A nanobody on a blue copper domain: what each edit does at the interface

The target is a blue (type 1) copper domain-containing protein from Methylosinus, and the sequence shown may be one domain of it. Proteins of this family typically carry electrons by means of a bound copper ion.

Target sequence: MRRRVFFWASLLAMSLSLGPGLAAEVRIENFAFAPVHITVRAGDTVVFVNHDQAPHSIIGAMGKEEIFHSPEHVDEDESFDVTLTRPGEVAFRCGLHSHMSGTITVVP

The binder is a nanobody, a single antibody domain of 116 residues that reaches its target mainly through three loops, CDR1, CDR2 and CDR3. Residues in both chains are numbered sequentially from the first one shown, not by an antibody scheme.

Starting binder sequence: EVQLVESGGGLVQAGGSLRLFCAASGFTFGEVVMAWLRQAPGKRREWVALIESDGRAFYADSVKDRFTISRDNAKNTVSLQMNSLKPEDTAIYFCARVTRYGITLWGQGTQVTVSS

A model of the two together, with the target as the first chain:
């Protein structure tokens, strides 16, 4: 649980950039991601929240490029946040339980 | 008809063993994930063990090293061997089918009672 956000803020000092995007939530419950598909805009943050007693991880990729990787154990009631800046399709999965997967569509 | 039917529950003394069975019908069993959950009186239903289609198994910390989940894809069954039982293992035990959408089918449950 050491990494909660990839680089959302550090880029930008100047940011101005101005405002962060909105946050969207994906729950992890009953060994599943809910919802299994979401659409966000570039600059939005996706928050994965683990409501299972079992630990889970979240690994996301665009095509073959891994773009985020949570700690190996996101424990019960913990979360993992990622800010997505690049438009495209992200496939995500749990690294612990092979049936658990979903997608994020990132629009400009 | 799509269903899960649990059996094998009963009354057992602390320190004893019990084996639960779950028979599946009406769906392609060898491609899904199966789980056991339990619910004690007055408590929320909790996860006990999960077994993937390839046989990889995962356990709650409270039962690790005492319980073993296994599956027989030829017979469409999943089982739970429970050793070194404790009074706190007393619960209704449920078999469940798990997909990427979560738990999509429950059995009716089988009672396990562990007396001290």
């Amino acid at each position: 649980m050491r990494r909660r956000v990839f680089f959302w803020a550090s880029l930008l000092a100047m940011s101005l950039s101005l405002g962060p995007g909105l946050a969207a939530e994906v729950r992890i419950e009953n060994f599943a991601f809910a919802p299994v598909h979401i659409t966000v805009r570039a600059g939005d943050t996706v928050v994965f929240v683990n409501h299972d007693q079992a630990p889970h991880s979240i690994i996301g990729a665009m095509g073959k490029e891994e773009i985020f990787h949570s700690p190996e154990h996101v424990d019960e009631d913990e979360s993992f946040d990622v800010t997505l800046t690049r438009p495209g399709e992200v496939a995500f999965r749990c690294g612990l339980h092979s049936h658990m997967s979903g997608t994020i569509t990132v629009v400009p | 008809e799509v269903q899960l039917v649990e059996s094998g529950g009963g009354l057992v003394q602390a320190g004893g063993s019990l084996r639960l069975f779950c028979a599946a019908s009406g769906f392609t069993f060898g491609e899904v994930v199966m789980a056991w959950l339990r619910q004690a009186p007055g408590k929320r239903r909790e996860w006990v063990a999960l077994i993937e289609s390839d046989g990889r198994a995962f356990y709650a910390d409270s039962v690790k090293d005492r319980f073993t989940i296994s599956r027989d894809n030829a017979k469409n069954t999943v089982s739970l061997q429970m050793n070194s039982l404790k009074p706190e293992d007393t619960a209704i035990y449920f078999c469940a089918r798990v997909t990427r959408y979560g738990i999509t089918l429950w059995g009716q449950g089988t009672q396990v009672t562990v007396s001290s």

Everything said here about structures and effects is computed by a structural model, so it is likely but untested by experiment.

The site on the target mixes two kinds of surface. One part is greasy, with F31, F33, V36, A32 and A54. The other is polar and rich in histidine, with H97, S98 and H99 on one loop, and N30 and S101 nearby. In the starting binder, V33 in CDR1 rests against the target's H99. In CDR2, L50 covers F31, E52 hydrogen-bonds to S98 through both its backbone and its side chain, and F58 lies on H97. In CDR3, Y101 sits on V36 and I103 on N30. The framework residue W47 covers F31 and A54. Each mutant below is compared with the parent sequence, meaning the best design so far.

What happens when V32P in CDR1 is combined with R100V in CDR3? The mutant is predicted to be neutral, and the parent sequence stays as it is. V32 has no steady contact with the target, and neither does P32. R100 only grazes a group of target residues that includes V36, H99 and S101, and V100 grazes nearly the same group, losing only G102. An arginine held this loosely probably contributes little, so a small greasy residue can stand in for it.

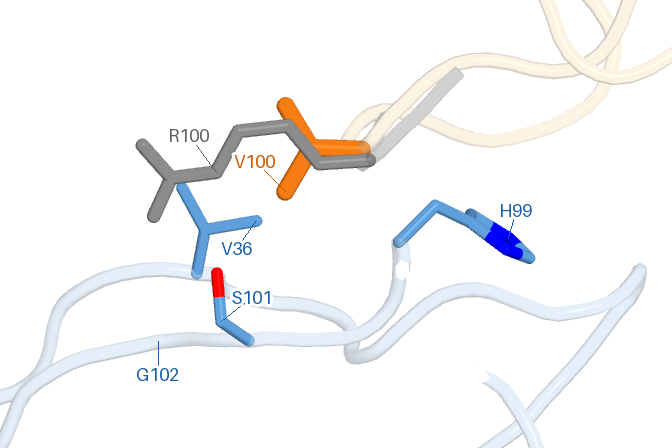
Close-up of the binder edit R100V, with the old side chain gray, the new one orange and the target's V36, H99, S101 and G102 in blue. Here and below, any dashes link polar atoms that lie close in one sampled model; a bond that most other predictions lack is treated as absent in the text.

How does the binder respond to E31N and M34V in CDR1, made together with R100V in CDR3? This mutant is superior by the score, and all three edits enter the parent sequence. The contacts do not show why. Positions 31 and 34 have no steady contact with the target before or after, and V100 again just grazes the surface that R100 grazed. Since R100V also appears in the neutral mutant above, the CDR1 edits may matter here, but nothing separates the three.

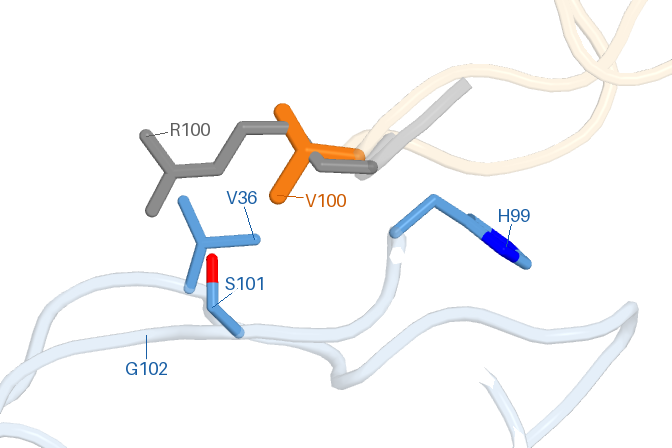
Close-up of the binder edit R100V, with the target's V36, H99, S101 and G102 drawn.

Suppose F58, in CDR2, becomes an acid: what does F58D do on its own? It is predicted to bind more tightly, and D58 joins the parent sequence. F58 lies flat against the target's H97, whereas D58 hydrogen-bonds to it. The neighboring E52 also gains a hydrogen bond to H99. Histidine is polar and can carry positive charge, so an acid plausibly suits it better than a purely greasy ring. As the only edit in the mutant, F58D earns the credit.

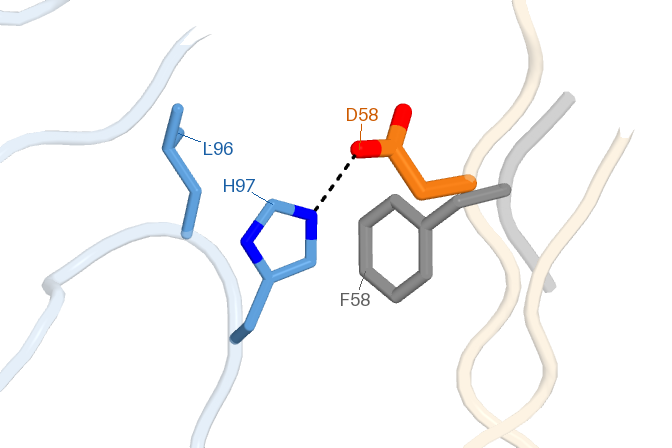
Close-up of the binder edit F58D, with the target's L96 and H97 drawn.

Can the greasy part of the interface accept lysine, through L50K in CDR2 with V100K and Y101K in CDR3? The mutant is far inferior by the score and is set aside. In the parent sequence, L50 covers the target's F31, Y101 covers V36, and V100 grazes the surface between A32 and S101. With three lysines, the model no longer places the binder with any confidence. Burying positive charge against greasy side chains is usually costly, which would fit this result, though the three edits cannot be ranked against one another.

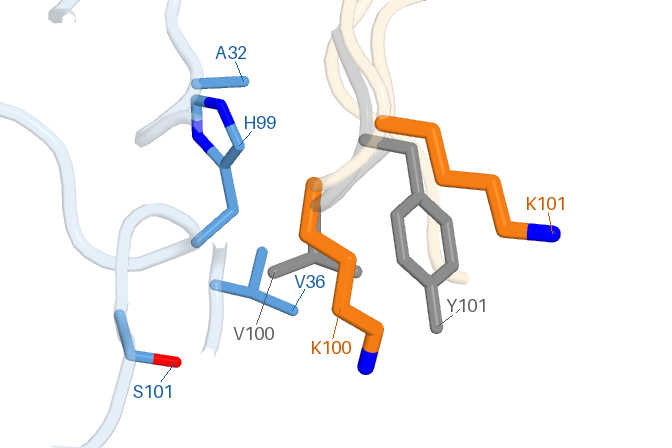
Close-up of the binder edits V100K and Y101K, laid onto the earlier design's pose, with the target's A32, V36, H99 and S101 drawn.

What if E52 in CDR2 loses its charge through E52L, while G102 in CDR3 gains one through G102K? The pair is predicted to be strongly deleterious, and neither edit is kept. E52 makes several contacts: it rests on the target's H97 and hydrogen-bonds to S98, to the backbone of S98 and to H99. Leucine cannot form those hydrogen bonds. G102 only brushes N30 and A32. The lost acid is the likelier cause, but the added lysine could share the blame, and the mutant has no dependable predicted pose to inspect.

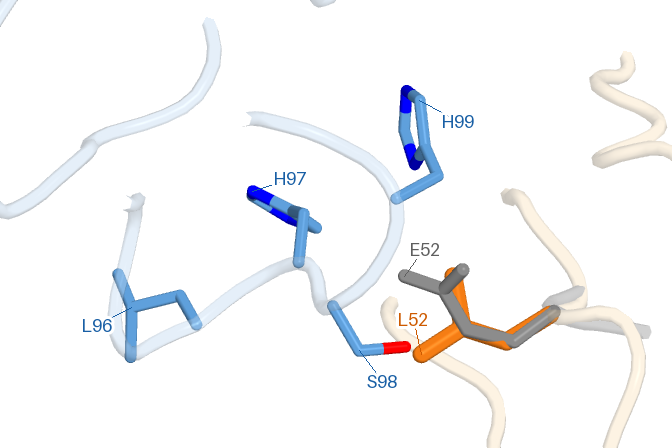
Close-up of the binder edit E52L, laid onto the earlier design's pose, with the target's L96, H97, S98 and H99 drawn.

Does the binder notice V32P in CDR1 alongside the mild swap R56K in CDR2? The mutant is superior by the score, so P32 and K56 are carried forward. Position 32 still has no steady contact with the target. Position 56 shifts from grazing L96 and S98 to grazing G95 and L96. The clearer change is at E52, which now also rests on H99 and hydrogen-bonds to its backbone. A better-seated acid may explain the gain, but which edit brings it about remains open.

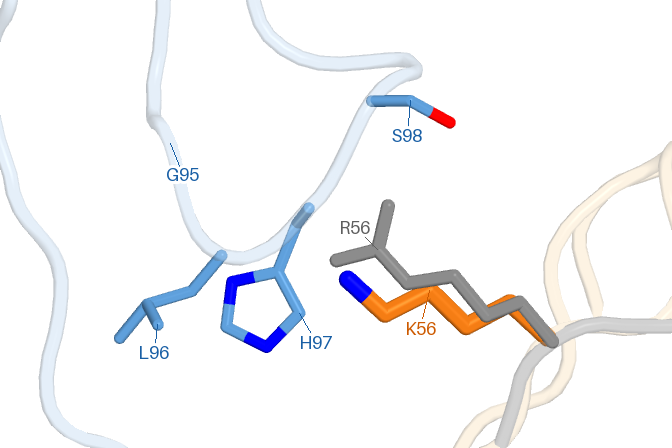
Close-up of the binder edit R56K, with the target's G95, L96, H97 and S98 drawn.

F29 sits in CDR1, away from the target: what does F29V do alone? This single edit is far inferior by the score, and the parent sequence keeps F29. Neither F29 nor V29 steadily touches the target, so interface contacts cannot account for the loss. A large aromatic side chain may instead help hold the loop in shape from within the binder, a role that the smaller valine would fill less well.

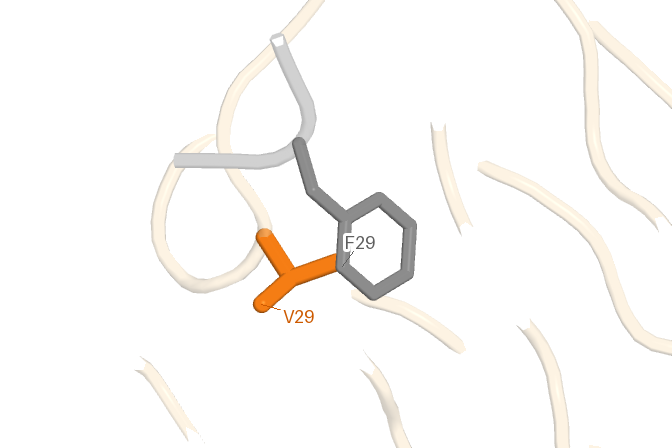
Close-up of the binder edit F29V, where no target residue is close enough to be drawn.

Is one greasy residue as good as another when L50F in CDR2 is paired with Y101P in CDR3? The mutant is predicted to bind far more weakly, and the parent sequence is unchanged. L50 covers the target's F31 and Y101 covers V36, yet the model finds no trustworthy placement for the edited binder. Phenylalanine is bulkier than leucine, and proline lacks tyrosine's ring, so either could disturb the fit. The two effects are not separated.

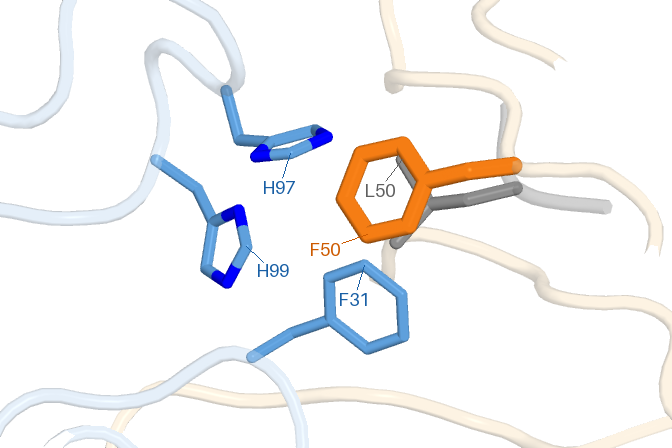
Close-up of the binder edit L50F, with the target's F31, H97 and H99 drawn.

How much does one carbon of length matter if E52D in CDR2 comes with Y101F in CDR3? The mutant is inferior by the score, though not drastically, and it is not adopted. F101 still covers the target's V36, as Y101 does. D52 keeps the charge but only grazes S98, giving up the hydrogen bonds and the packing on H97 and H99. The shorter acid probably cannot reach as far, which makes E52D the likelier source of the loss.

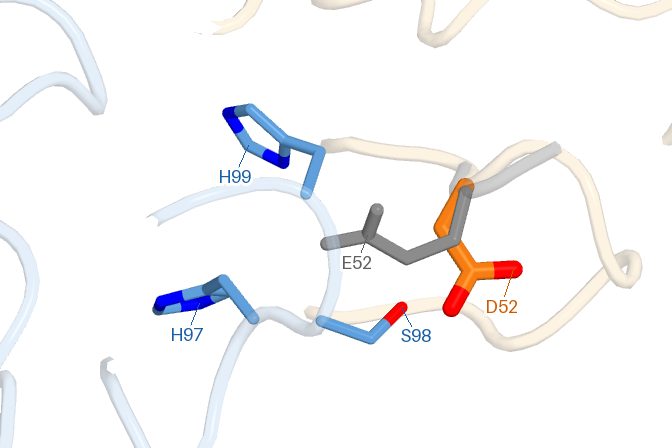
Close-up of the binder edit E52D, with the target's H97, S98 and H99 drawn.

What do P32A and V34I in CDR1 do together with the charge reversal K56D in CDR2? Taken together they are predicted to be neutral, and none is adopted. Positions 32 and 34 do not steadily touch the target in either version. K56 only grazes G95 and L96, and D56 has no steady contact at all. Elsewhere, the backbone of the framework residue R45 loses its hydrogen bond to the target's Q53. That a reversed charge passes with so little effect suggests that position 56 lies at a forgiving edge.

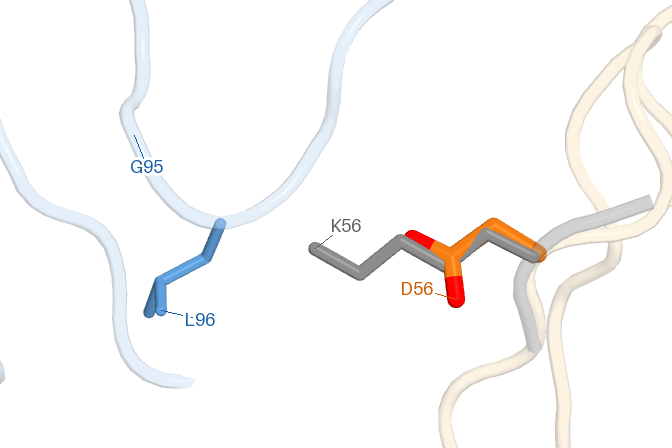
Close-up of the binder edit K56D, with the target's G95 and L96 drawn.

Within CDR3, what follows from V98T and I103Y? The result is predicted to be strongly deleterious, and both edits are dropped. V98 rests on the target's H99, while T98 merely grazes N30, F31 and H99. Y103 still covers N30, as I103 does. E52 loses both its packing on H99 and its hydrogen bond to it, and a new hydrogen bond from K56 to the backbone of L96 does not make up the difference. The more polar threonine may suit this spot less well than valine, but the larger tyrosine could also be at fault.

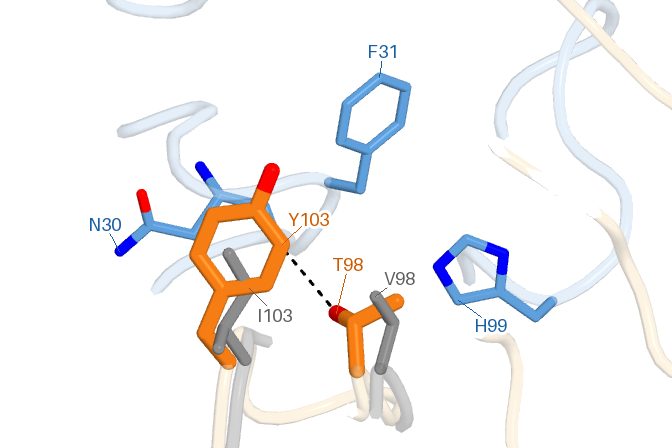
Close-up of the binder edits V98T and I103Y, with the target's N30, F31 and H99 drawn.

Would K56R in CDR2 and T99L in CDR3, both at lightly touching positions, make a difference? They make a large one: the mutant is far inferior by the score, and the parent sequence stands. The contacts offer little explanation. R56 grazes S98 where K56 grazes G95 and L96, and L99 still brushes A32 and H99, losing only a faint touch on F31. Replacing a small polar residue with a greasy one may upset CDR3 itself, but that is a guess.

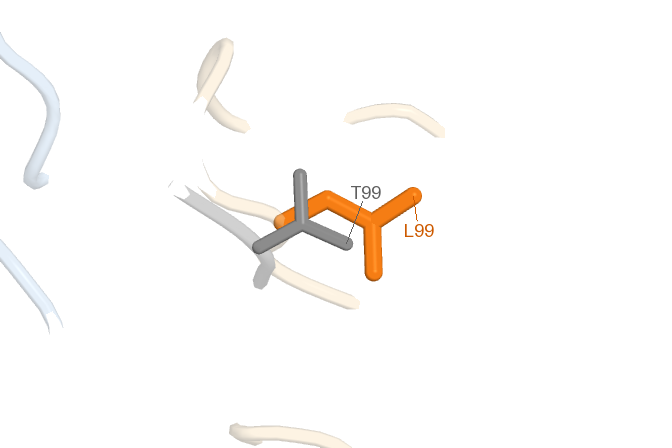
Close-up of the binder edit T99L, where no target residue is close enough to be drawn.

Could a histidine replace the acid, as in E52H in CDR2, while V98S trims a residue in CDR3? The mutant is predicted to bind far more weakly and is rejected. E52 rests on H97 and H99 and hydrogen-bonds to H99 and to the backbones of S98 and H99, and V98 also rests on H99. After the edits, no reliable pose remains. Exchanging an acid for histidine beside two target histidines removes a favorable pairing of charge and polarity, though the loss of valine's greasy surface may contribute too.

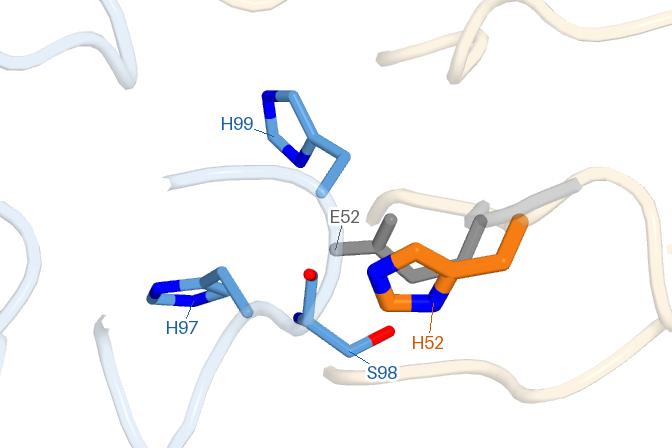
Close-up of the binder edit E52H, with the target's H97, S98 and H99 drawn.

And if it is the other acid that becomes histidine, in D58H with A57T, both in CDR2? This mutant is far inferior by the score, and the parent sequence keeps A57 and D58. D58 hydrogen-bonds to the target's H97, while H58 only rests against it. Position 57 has no steady contact either way. E52 no longer rests on H99, and the R45 backbone loses its bond to Q53, a loss that also occurs in a neutral mutant and so is unlikely to be decisive alone. Losing the acid fits the result, but A57T is not ruled out.

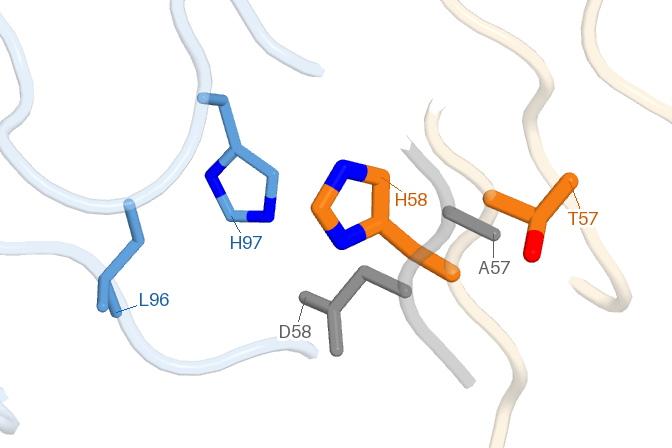
Close-up of the binder edits D58H and A57T, with the target's L96 and H97 drawn.

What does a slightly larger greasy residue do in CDR3, when V100L is joined by T104D? The mutant is superior by the score, and both edits enter the parent sequence. V100 only grazes its neighbors, but L100 settles firmly against the target's V36 and S101. Position 104 has no steady contact before or after. Leucine's extra greasy surface offers a plausible reason for the gain, although T104D may have an effect that the contacts do not show.

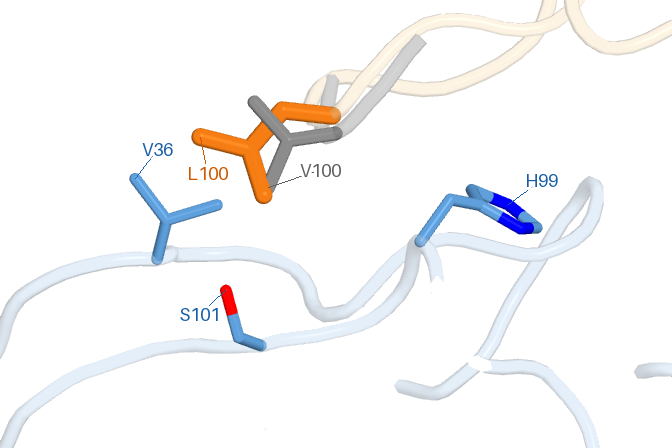
Close-up of the binder edit V100L, with the target's V36, H99 and S101 drawn.

Can an uncharged residue do the work of the acid, in E52N in CDR2 with I103F in CDR3? The pair is predicted to be deleterious and is not carried forward. F103 keeps the contact with the target's N30 and adds one with F31. N52, however, only grazes L96, H97 and S98, where E52 rests on both histidines and hydrogen-bonds around them. Asparagine is shorter and has no charge, which probably outweighs what F103 adds.

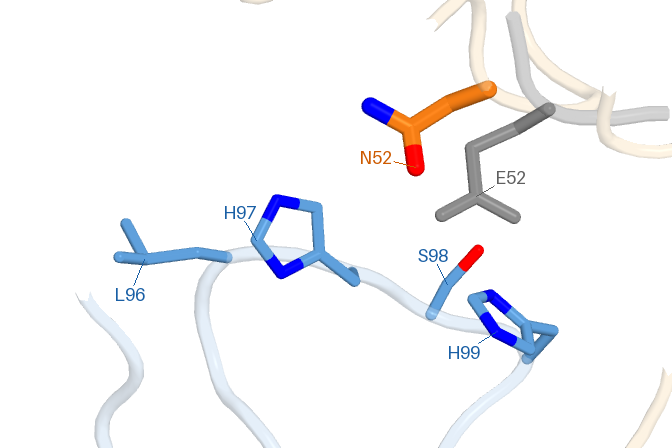
Close-up of the binder edit E52N, with the target's L96, H97, S98 and H99 drawn.

What does K56L do in CDR2 when it is tested alone? It is predicted to be neutral, and the parent sequence keeps K56. The lysine grazes the target's G95 and L96, and the leucine grazes L96 only. With so light a contact, neither the charge nor its absence seems to count for much.

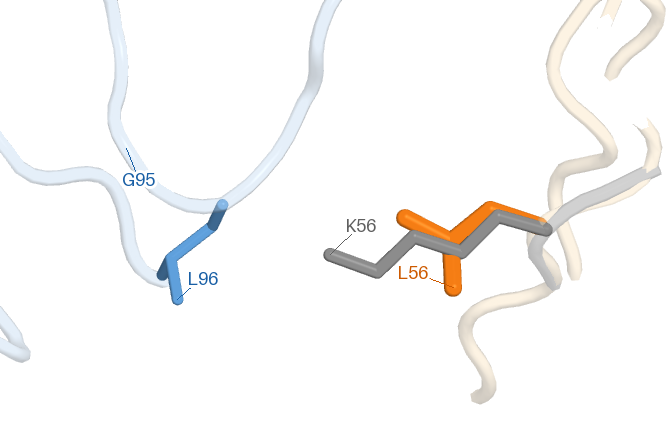
Close-up of the binder edit K56L, with the target's G95 and L96 drawn.

Finally in CDR3, how do L100W and Y101I fare together? The mutant is far inferior by the score, and neither edit is kept. W100 still covers the target's V36 but loses S101. I101 gives up V36 altogether and only grazes A32, whereas Y101 covers V36. Tryptophan may be too bulky for a place that leucine fills well, and isoleucine lacks tyrosine's aromatic ring. The loss cannot be divided between them.

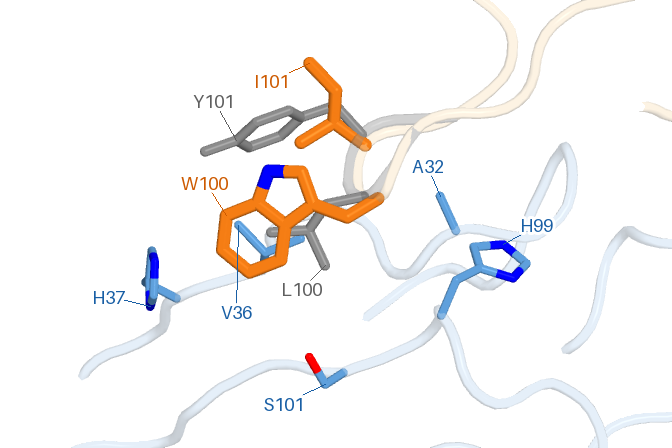
Close-up of the binder edits L100W and Y101I, with the target's A32, V36, H37, H99 and S101 drawn.

The overall best is therefore the parent sequence that includes V100L and T104D. Relative to the starting binder it carries E31N, V32P, M34V, R56K, F58D, R100L and T104D, and it is far superior by the score, with a confidently predicted interface.

Final binder sequence: EVQLVESGGGLVQAGGSLRLFCAASGFTFGNPVVAWLRQAPGKRREWVALIESDGKADYADSVKDRFTISRDNAKNTVSLQMNSLKPEDTAIYFCARVTLYGIDLWGQGTQVTVSS

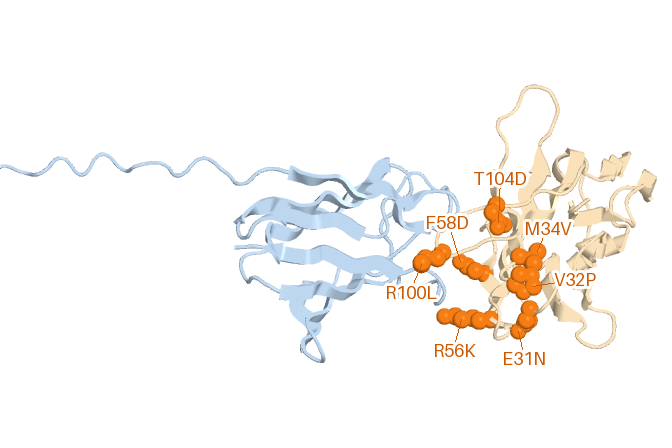
The whole final complex, with the target pale blue, the binder pale orange and the side chains that differ from the start shown as orange spheres.

What, then, does this target want from a binder? The predictions favor acids in CDR2 facing the histidine loop. Position 52 appears to need glutamate in particular: leucine, aspartate, histidine and asparagine all do worse there, though each is tested beside another edit. At position 58, aspartate is predicted to beat phenylalanine on its own merits, and histidine does poorly in company with A57T.

Against the greasy patch, the predictions favor side chains that are greasy and well sized. L50 covers F31, L100 covers V36 and S101, and Y101 covers V36. Lysines across these three positions are predicted to be ruinous together, and bulkier rings at 50 and 100 also appear in poor mutants. Phenylalanine at 101 at least keeps the contact with V36. V98, resting on H99, seems better left as valine than made threonine or serine, with the same doubt about partner edits. I103 covers N30, and its larger aromatic replacements keep that contact without yielding a better mutant.

Other contacts in the final model are never tested by an edit: V33 on H99, W47 on F31 and A54, R44 in a salt bridge with E76, and the R45 backbone bonded to Q53. Keeping them is the cautious choice.

Position 56 is tolerant, since leucine alone is neutral there and aspartate is neutral in company, so it is a poor place to look for large gains. F29 calls for the opposite caution. It does not touch the target, yet changing it alone is predicted to be very costly, so a residue's distance from the interface does not make it free to change.